The target was a DUF2087 domain-containing protein from Micrococcaceae.

Target sequence: MTASDDSSASVPWQRVFAALANDKLRLAYGLAVAHGVDRLDPREIRKLSDAGLLTTGPDGAPVVSGSVFATALAASASPQPTGVDRFFHDGRITAVPRRTEDRDELLGHLAIRLFGVEDVLTEAEVNRLLATVTRDVPALRRALVDSGFLTREADGSLYWRSA

Starting minibinder sequence: MSSAYALEGINEGWFRYMAREVERLLRWAEENGVDLDSMSDDELIELAISLSRQDPYFYRMVMELAERPGFREFMRELVREAMRELRR

Structure prediction before any mutation:
């Protein structure tokens, strides 16, 4: 019953490609395309659905999305508000800004762009997403946690958006 | 640092991020002829929610928060901060 099922919201291409960069998820997606989702475990279904690669079919069961790639391409072509774009060069940031206002602007934007509100992610999964926008993944990950946009377990095993 | 915001779990980083996004939306509206000074807080809240559709990622977050207790009061906190910054 969350907004994560809102069909008007687009999944950014970074989330699609980060999911497919995981060898096991990519295999699971291929099996779903060829044979349906019956061979996937619930965790795989959730992760592929979070990335937009599966959607809800007419009977309520998950099915392969027919539109995720076209939707992601259309969203990437849309004009974006100015401001946050100033931090990117060729789709990547070079450093986390030092000014608090600039840092919060960038990190808040990245948090809502890269992470779904219901996502609970391992560090490897977080790293795959961050790699799409930075070459210094540990620095960006630490900044997101330190600035309060991500929360993690004390042992670092799991991460989630703090809001 | 403990947050005293109307939505539980919101910290200063999220508040500042969201207030700045609301400020941008309201600035855009004013640049396009809307008289913000004539509007009540409730009218500003509705305007901000309507304008948030211009940013699909931010809109999704707003709609997710709209399901939570305290959302309306939190939006009031945001529009008040955004207007304060616009009028500095």
């Amino acid at each position: 019953m969350t907004a994560s099922d809102d069909s008007s919201a687009s999944v950014p291409w970074q989330r699609v490609f980060a999911a497919l960069a995981n060898d096991k998820l990519r295999l699971a997606y291929g099996l779903a395309v060829a044979h349906g989702v019956d061979r996937l475990d619930p965790r795989e279904i959730r992760k592929l659905s979070d990335a937009g690669l599966l959607t809800t079919g007419p009977d309520g069961a998950p099915v392969v999305s027919g539109s995720v790639f076209a939707t992601a391409l259309a969203a990437s072509a849309s004009p974006q508000p100015t401001g946050v774009d100033r931090f990117f060069h060729d789709g990547r940031i070079t450093a986390v800004p030092r000014r608090t206002e600039d840092r919060d602007e960038l990190l808040g934007h990245l948090a809502i762009r890269l992470f779904g509100v219901e996502d609970v992610l391992t560090e490897a999964e977080v790293n795959r997403l961050l790699a799409t926008v930075t070459r210094d993944v540990p620095a960006l990950r630490r900044a997101l946690v330190d600035s309060g946009f991500l929360t993690r377990e004390a042992d670092g095993s799991l991460y989630w958006r703090s809001a | 640092m403990s947050s005293a915001y109307a939505l539980e779990g919101i910290n200063e980083g999220w508040f500042r991020y969201m207030a700045r996004e609301v400020e941008r939306l309201l600035r855009w509206a004013e640049e396009n002829g809307v008289d913000l000074d004539s509007m009540s807080d409730d009218e500003l809240i509705e305007l901000a929610i309507s304008l948030s559709r211009q940013d699909p990622y931010f809109y999704r977050m707003v709609m997710e928060l709209a399901e939570r207790p305290g959302f309306r009061e939190f939006m009031r906190e945001l529009v008040r901060e955004a207007m304060r910054e616009l009028r500095r």

All structures and binding effects described here were predicted by computation, and none was measured in the laboratory.

The first candidate changed binder arginine 24 to lysine and glutamate 85 to arginine, and its predicted binding was much stronger. In helix 1, Arg24 had formed a salt bridge with target Glu105 but lay near the positive charge of target Arg86. Lys24 kept the bridge without that unfavorable neighbor, and it rested against target Thr82 and hydrogen-bonded to its backbone. Position 85 made no lasting target contact in either form, so the lysine seemed the likelier contributor, although it was not tested alone. This candidate became the parent, the design to which further edits were applied.

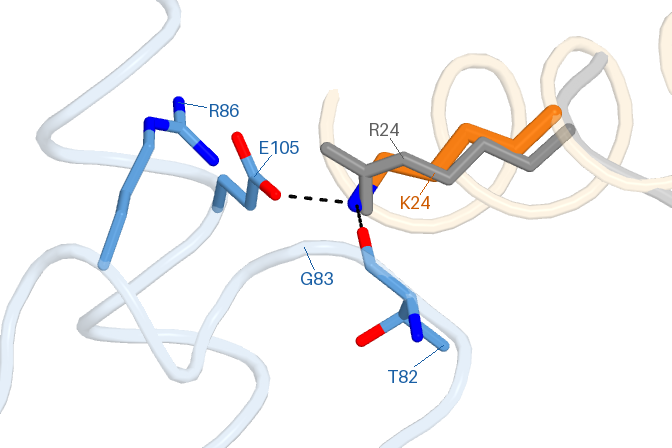
Binder arginine 24 (gray) to lysine (orange), with target Thr82, Arg86 and Glu105 in blue. Throughout, dashed lines are the polar contacts of just the one model drawn; the description keeps to bonds found in a majority of the models.

Changing tyrosine 17 to asparagine and arginine 60 to isoleucine was strongly disfavored by the calculation. The Tyr17 ring in helix 1 had lain against target Glu105, Gly108, His109, Ile112 and Phe149. The smaller asparagine hydrogen-bonded to the target backbone at Asp104 and Glu105 but no longer reached His109 or Ile112. In helix 3, Ile60 touched target Pro12 and lacked the arginine's hydrogen bond to the Ile112 backbone. New polar contacts, including a salt bridge from binder Arg53 to target Asp6, apparently could not offset these losses.

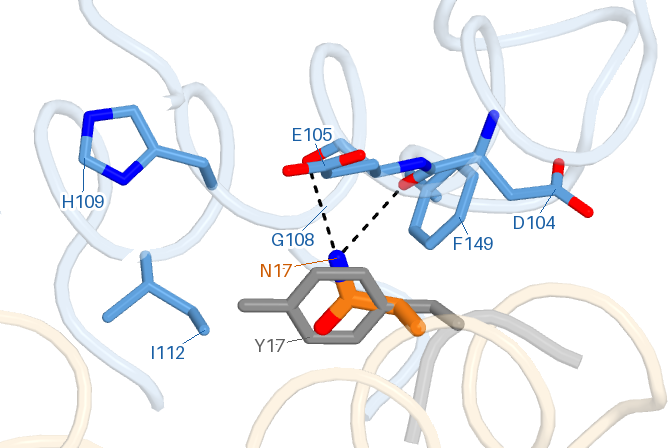
Binder tyrosine 17 to asparagine, with target Asp104, Glu105, Gly108, His109, Ile112 and Phe149.

With tyrosine 57 changed to phenylalanine and arginine 68 to leucine, predicted binding was weaker than the parent's. Tyr57 in helix 3 had contacted target Gln80, His109, Ile112 and Arg113. Without its hydroxyl, the ring stayed against His109 and Arg113 and met target Pro12, but left Gln80 and Ile112. Binder loop residue 68 lost a faint contact with target Val117 and Ala163. Either edit could have been responsible, and neither was kept.

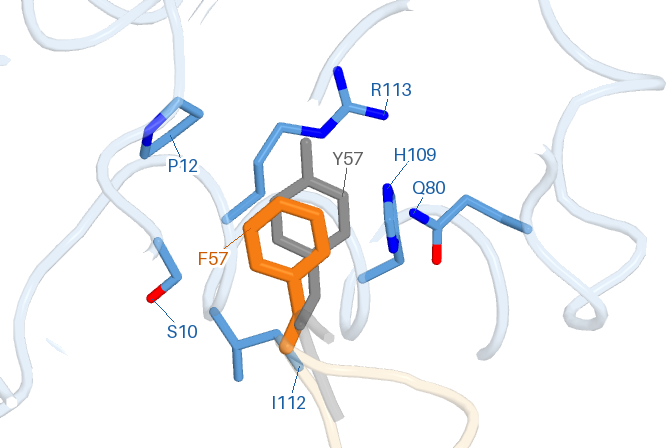
Binder tyrosine 57 to phenylalanine, near target Pro12, Gln80, His109, Ile112 and Arg113.

The combination of lysine 24 to glutamate, tyrosine 57 to tryptophan and glutamate 64 to arginine was predicted to be highly deleterious. Glu24 lost the lysine's contacts with target Thr82 and Glu105, as might be expected of an acid facing another acid. Trp57 left target His109 and Arg113 for Ser10, Val11 and Pro12. Arg64 in helix 3 paired with target Glu118, whereas the glutamate had paired with target Arg161. Binder Arg60 and Met61 also lost their hold on target Ile112, so the disruption extended beyond the edited sites.

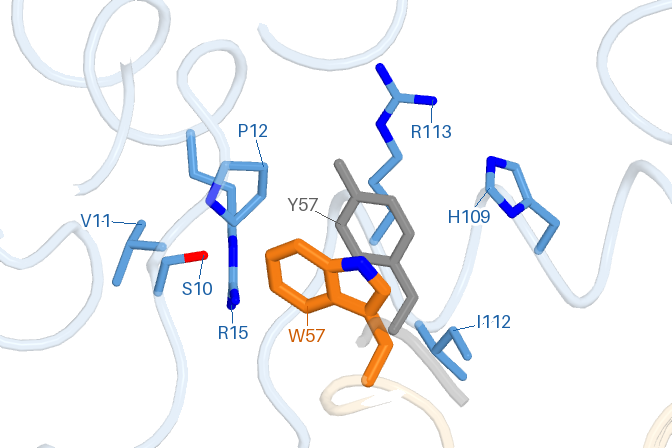
Binder tyrosine 57 to tryptophan, with target Ser10, Val11, Pro12, His109, Ile112 and Arg113.

A candidate carrying tyrosine 17 to arginine, glutamine 54 to arginine and glutamate 64 to glutamine had much weaker predicted binding. It could not be placed reliably on the target, leaving its new contacts unknown. In the parent, Tyr17 had covered the target surface around Ile112 and Phe149, Glu64 had paired with target Arg161, and Gln54 had only grazed target Pro81. Removing both the aromatic ring and the charge pair was a plausible cause.

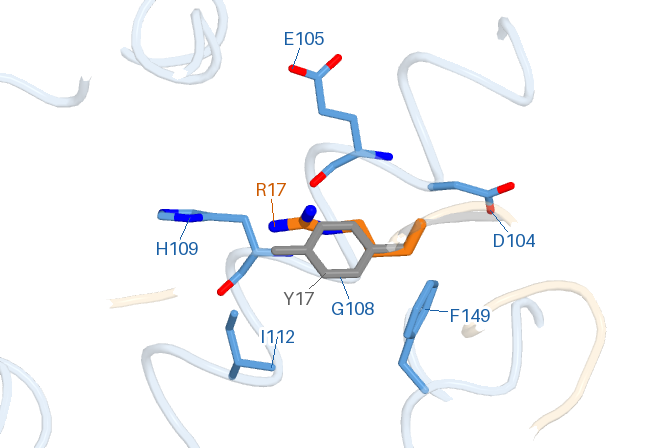
Binder tyrosine 17 to arginine, superimposed on the parent's pose, with target Glu105, Gly108, His109, Ile112 and Phe149.

Editing asparagine 11 to aspartate and arginine 16 to histidine was heavily disfavored by the calculation. Loop residue Asn11 had hydrogen-bonded to the backbone of target Gly148, whereas aspartate, which lacks the amide donor, merely rested there. In helix 1, His16 scarcely reached target Asp104, the arginine's salt-bridge partner. Binder Trp14 also moved its hydrogen bond from target Ser162 to the Gly148 backbone. Each edit removed a polar interaction, and their costs could not be separated.

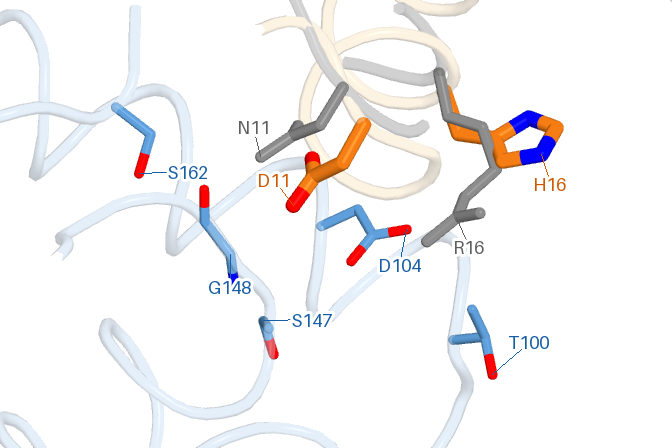
Binder asparagine 11 to aspartate and arginine 16 to histidine, with target Asp104, Gly148 and Ser162.

Tyrosine 57 to tryptophan, paired with phenylalanine 58 to alanine, was predicted to be deleterious. The binder shifted on the target, and Trp57 retained target His109 and Arg113 but not Gln80 or Ile112. Ala58 lost the phenylalanine's marginal contact with Ile112, although binder Arg60 now leaned on that residue. A larger ring beside a much smaller neighbor may have altered how helix 3 was seated. The parent was retained.

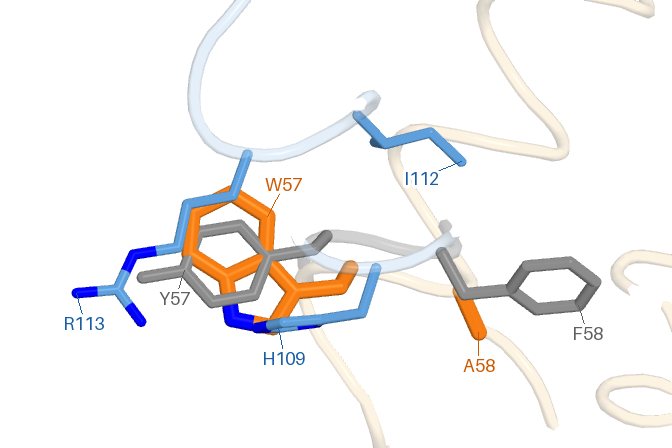
Binder tyrosine 57 to tryptophan and phenylalanine 58 to alanine, with the parent overlaid on the new pose beside target His109, Ile112 and Arg113.

When asparagine 32 was changed to leucine and glutamate 46 to aspartate, predicted binding was stronger. Asn32 in helix 1 had made no persistent target contact, but Leu32 settled against target Ala74 and Ala77, whose methyl groups suit a nonpolar partner. Asp46 in helix 2 only brushed target Ser67. Binder Trp28 also gained contact with target Gln80, and binder Leu47 with target Ala70. The benefit plausibly came from this wider packing surface, and both edits passed into the new parent.

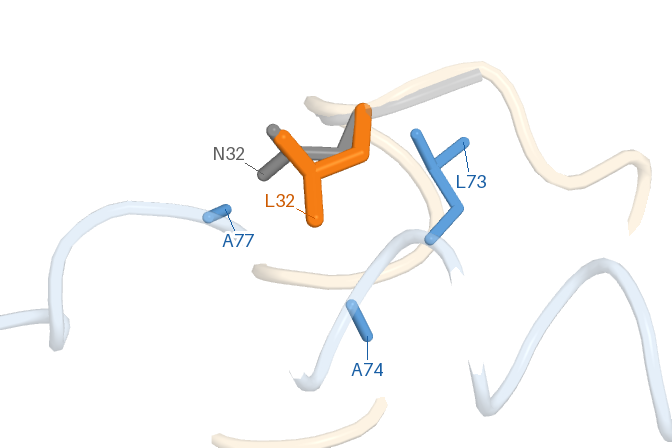
Binder asparagine 32 to leucine, with the earlier binder overlaid on the new pose beside target Leu73, Ala74 and Ala77.

Serine 50 to glutamine and glutamine 54 to phenylalanine, both in helix 2, together made predicted binding far weaker. Ser50 had sat against target Thr71, while Gln54 had lightly touched target Ala74, Ala75 and Pro79. Neither replacement held a target contact. The binder moved, separating its Trp28 from target Gln80 and its Leu47 from target Ala70, which suggested that this face of the helix could not accommodate the combined bulk.

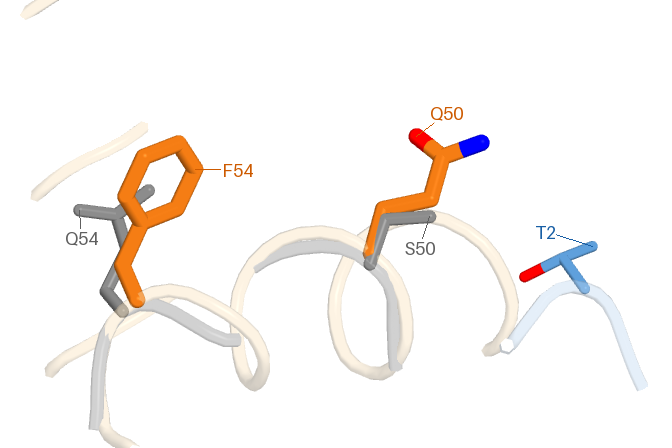
Binder serine 50 to glutamine and glutamine 54 to phenylalanine, with the parent overlaid on the new pose and target Thr2 drawn.

The pair isoleucine 10 to glutamine and glutamine 54 to asparagine was strongly disfavored by the calculation. Loop residue 10 lost its slight contact with target Ala163, and the shorter Asn54 no longer reached target Ala74, Ala75 or Pro79. The hydrogen bond from binder Trp14 to target Ser162 also disappeared. These modest changes did not fully explain so large an effect, and the parent stood.

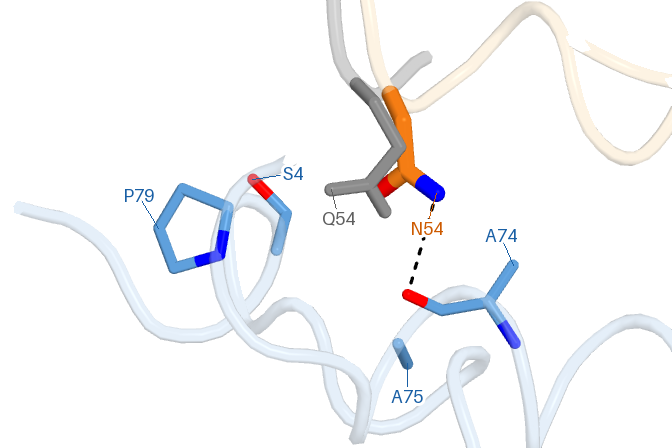
Binder glutamine 54 to asparagine, with target Ala74, Ala75 and Pro79.

Glutamate 21 to methionine, lysine 24 to isoleucine and phenylalanine 74 to leucine were jointly predicted to be beneficial. Glu21 in helix 1 had placed a negative charge near target Glu105, which the neutral methionine just touched. Ile24 gave up the salt bridge to Glu105 and the hydrogen bond to target Thr82, lying against Glu105 instead. Position 74 in helix 4 stayed out of the interface. Binder Asn11 gained a hydrogen bond to target Ser162 and binder Tyr57 gained contact with target Ile112, while binder Met61 left target Ala163. Relief of repulsion may have outweighed the lost polar contacts, though no edit was isolated. All three were carried forward in the new parent.

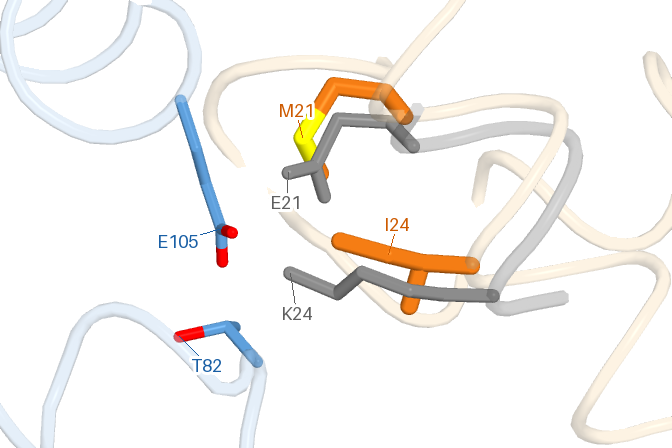
Binder lysine 24 to isoleucine and glutamate 21 to methionine, with target Thr82 and Glu105.

Isoleucine 10 to valine with valine 62 to isoleucine was predicted to be neutral. Residue 10 grazed target Ala163 in both forms, and residue 62 in helix 3 engaged the target in neither. A new hydrogen bond from the binder's Gly9 backbone to target Ser162, and renewed contact between binder Met61 and Ala163, brought no clear advantage. These conservative edits were not adopted.

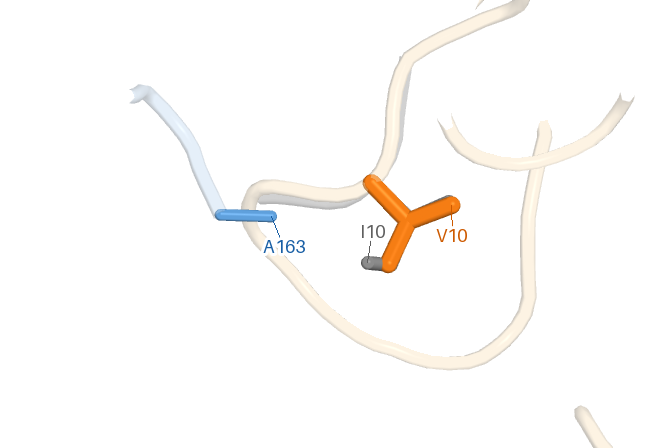
Binder isoleucine 10 to valine, beside target Ala163.

Changing alanine 19 to valine and methionine 61 to leucine left predicted binding essentially unchanged. Position 19 in helix 1 had no stable target contact before or after. In helix 3, Leu61 lay against target Ile112 as methionine had, suggesting that either nonpolar side chain could serve there. The parent was kept.

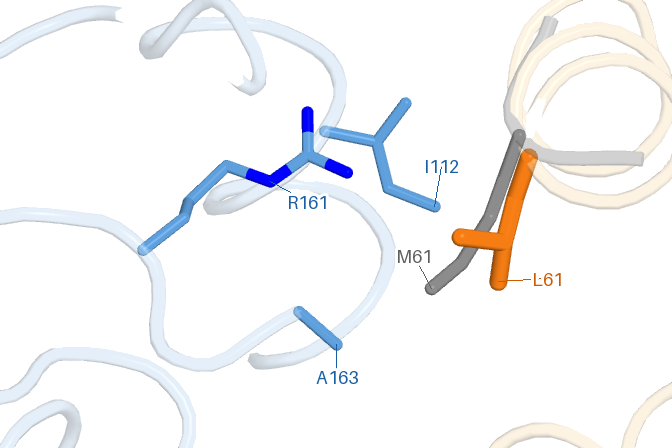
Binder methionine 61 to leucine, with target Ile112, Arg161 and Ala163.

A candidate combining arginine 16 to glutamine, arginine 20 to tyrosine and arginine 72 to isoleucine was sharply disfavored by the calculation. No dependable arrangement of the complex emerged. In the parent's helix 1, Arg16 had formed a salt bridge with target Asp104, and Arg20 with target Glu101 and Glu105, while Arg72 in helix 4 had no regular target partner. The likeliest explanation was the removal of positive charges facing this acidic stretch.

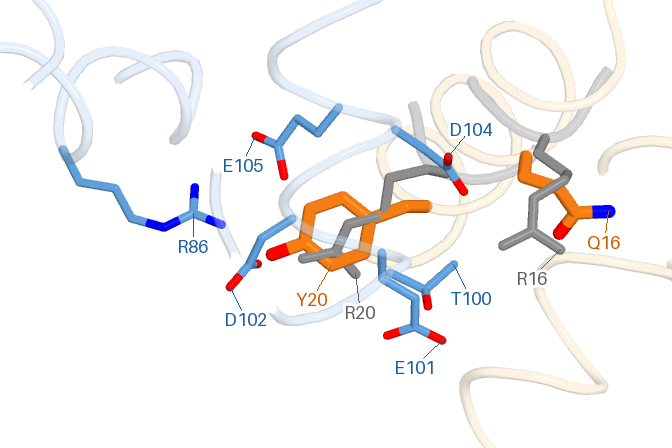
Binder arginine 20 to tyrosine and arginine 16 to glutamine, superimposed on the parent's pose, with target Arg86, Glu101, Asp104 and Glu105.

After aspartate 55 was edited to glycine and phenylalanine 71 to tyrosine, predicted binding was much weaker. Asp55, in the loop preceding helix 3, had rested on target Thr82, whereas glycine only skimmed target Gln80. Binder Arg20 lost its bridge to target Glu101 and binder Val34 left target Ala70, although binder Met21 drew closer to target Glu105. A more flexible loop might account for this, but an indirect effect of residue 71, which lay outside the interface, could not be excluded.

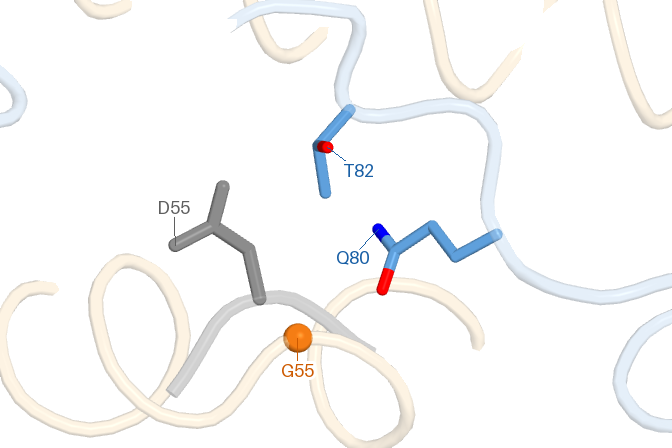
Binder aspartate 55 to glycine, with target Gln80 and Thr82.

The edits tyrosine 57 to leucine, arginine 60 to aspartate and arginine 88 to lysine were predicted to be severely deleterious as a set. Leu57 still met target Ile112 and Arg113 but not His109. The short Asp60 lost both the packing against Ile112 and the hydrogen bond to its backbone, and terminal Lys88 did not preserve the arginine's bridge to target Glu101. Bridges from binder Arg20 to Glu101 and binder Glu64 to target Arg161 also broke, suggesting a broad loosening of the interface.

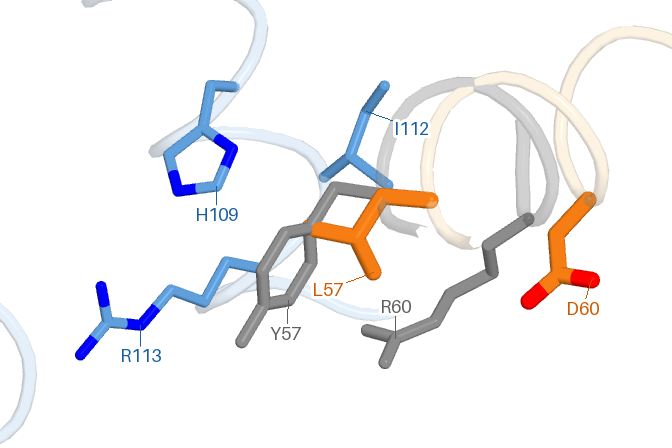
Binder tyrosine 57 to leucine and arginine 60 to aspartate, with target His109, Ile112 and Arg113.

Arginine 20 to asparagine, together with glutamate 64 to glycine, gave far weaker predicted binding. Asn20 hardly reached target Glu101 and Glu105 and had no charge to pair with them, while Gly64 had no side chain to offer target Arg161. Salt bridges thus vanished from both helix 1 and helix 3. That probably outweighed any relief from removing a positive charge near target Arg86 and Arg99.

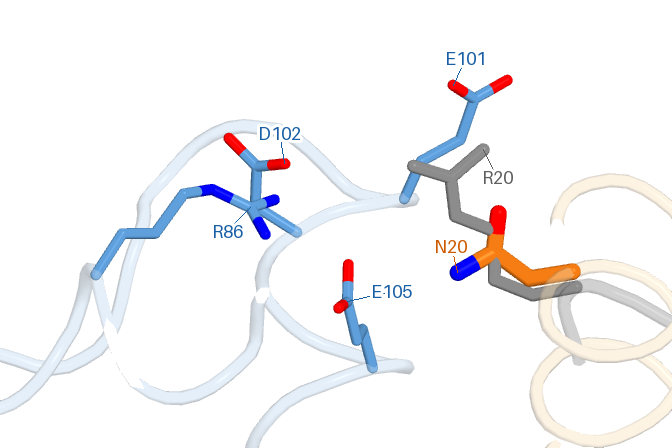
Binder arginine 20 to asparagine, with target Arg86, Glu101, Asp102 and Glu105.

Arginine 20 to methionine with aspartate 55 to glutamate was disfavored by the calculation. Met20 still lay against target Glu105 but could not form the arginine's salt bridges. The longer Glu55 gained hydrogen bonds to the side chain and backbone of target Thr82, which binder Met21 and Ile24 now also touched. However, binder Arg16 lost packing against target Asp104, and binder Trp28 against target Ala74. The gains around Thr82 apparently did not compensate, and neither edit was kept.

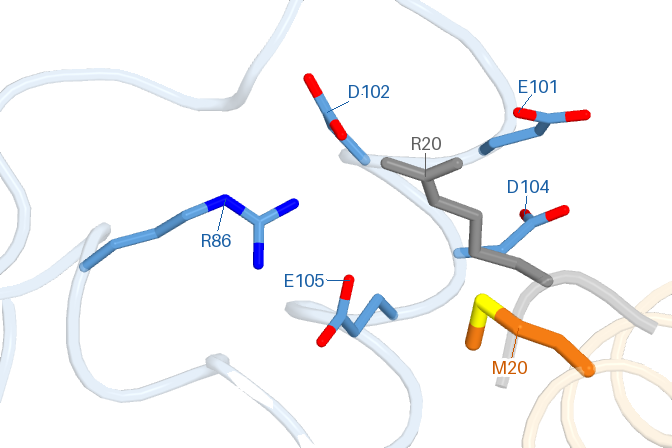
Binder arginine 20 to methionine, with target Arg86, Glu101, Asp104 and Glu105.

The best design overall was the eleventh candidate, which had a confidently modelled interface and much stronger predicted binding than the starting minibinder. Its net edits were glutamate 21 to methionine, arginine 24 to isoleucine, asparagine 32 to leucine, glutamate 46 to aspartate, phenylalanine 74 to leucine and glutamate 85 to arginine.

Final minibinder sequence: MSSAYALEGINEGWFRYMARMVEILLRWAEELGVDLDSMSDDELIDLAISLSRQDPYFYRMVMELAERPGFRELMRELVREAMRRLRR

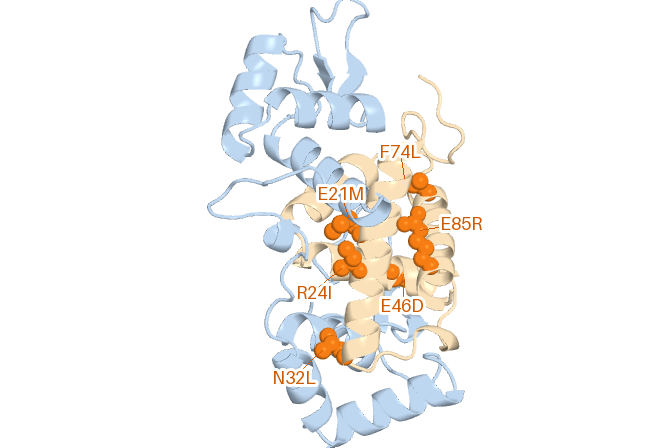
The whole final complex, with the target in pale blue, the binder in pale orange and side chains that differ from the start as orange spheres.

The predictions favored a binder that covered the target surface around His109, Ile112 and Phe149 with aromatic side chains, namely Trp14, Tyr17 and Tyr57, supported by Arg60 and a nonpolar methionine or leucine at position 61. Around this core they favored complementary charges, with binder Arg16, Arg20 and Arg88 facing the target's acidic Glu101, Asp104 and Glu105, and binder Glu64 facing target Arg161. Binder Asn11 supplied hydrogen bonds to target Gly148 and Ser162, and binder Asp55 rested on target Thr82. The preferred design also placed nonpolar Trp28, Leu32 and Val34 along the target's alanine-rich stretch from Ala70 to Ala77, and uncharged residues at positions 21 and 24 beside target Glu105.

The calculation disfavored candidates that replaced binder Tyr17 or Tyr57, removed the charge at binder position 16, 20, 60 or 64, put an acid at 11 or 24, altered Gln54, or introduced glycine at 55. Because every candidate carried several edits, these preferences for individual positions remained inferences.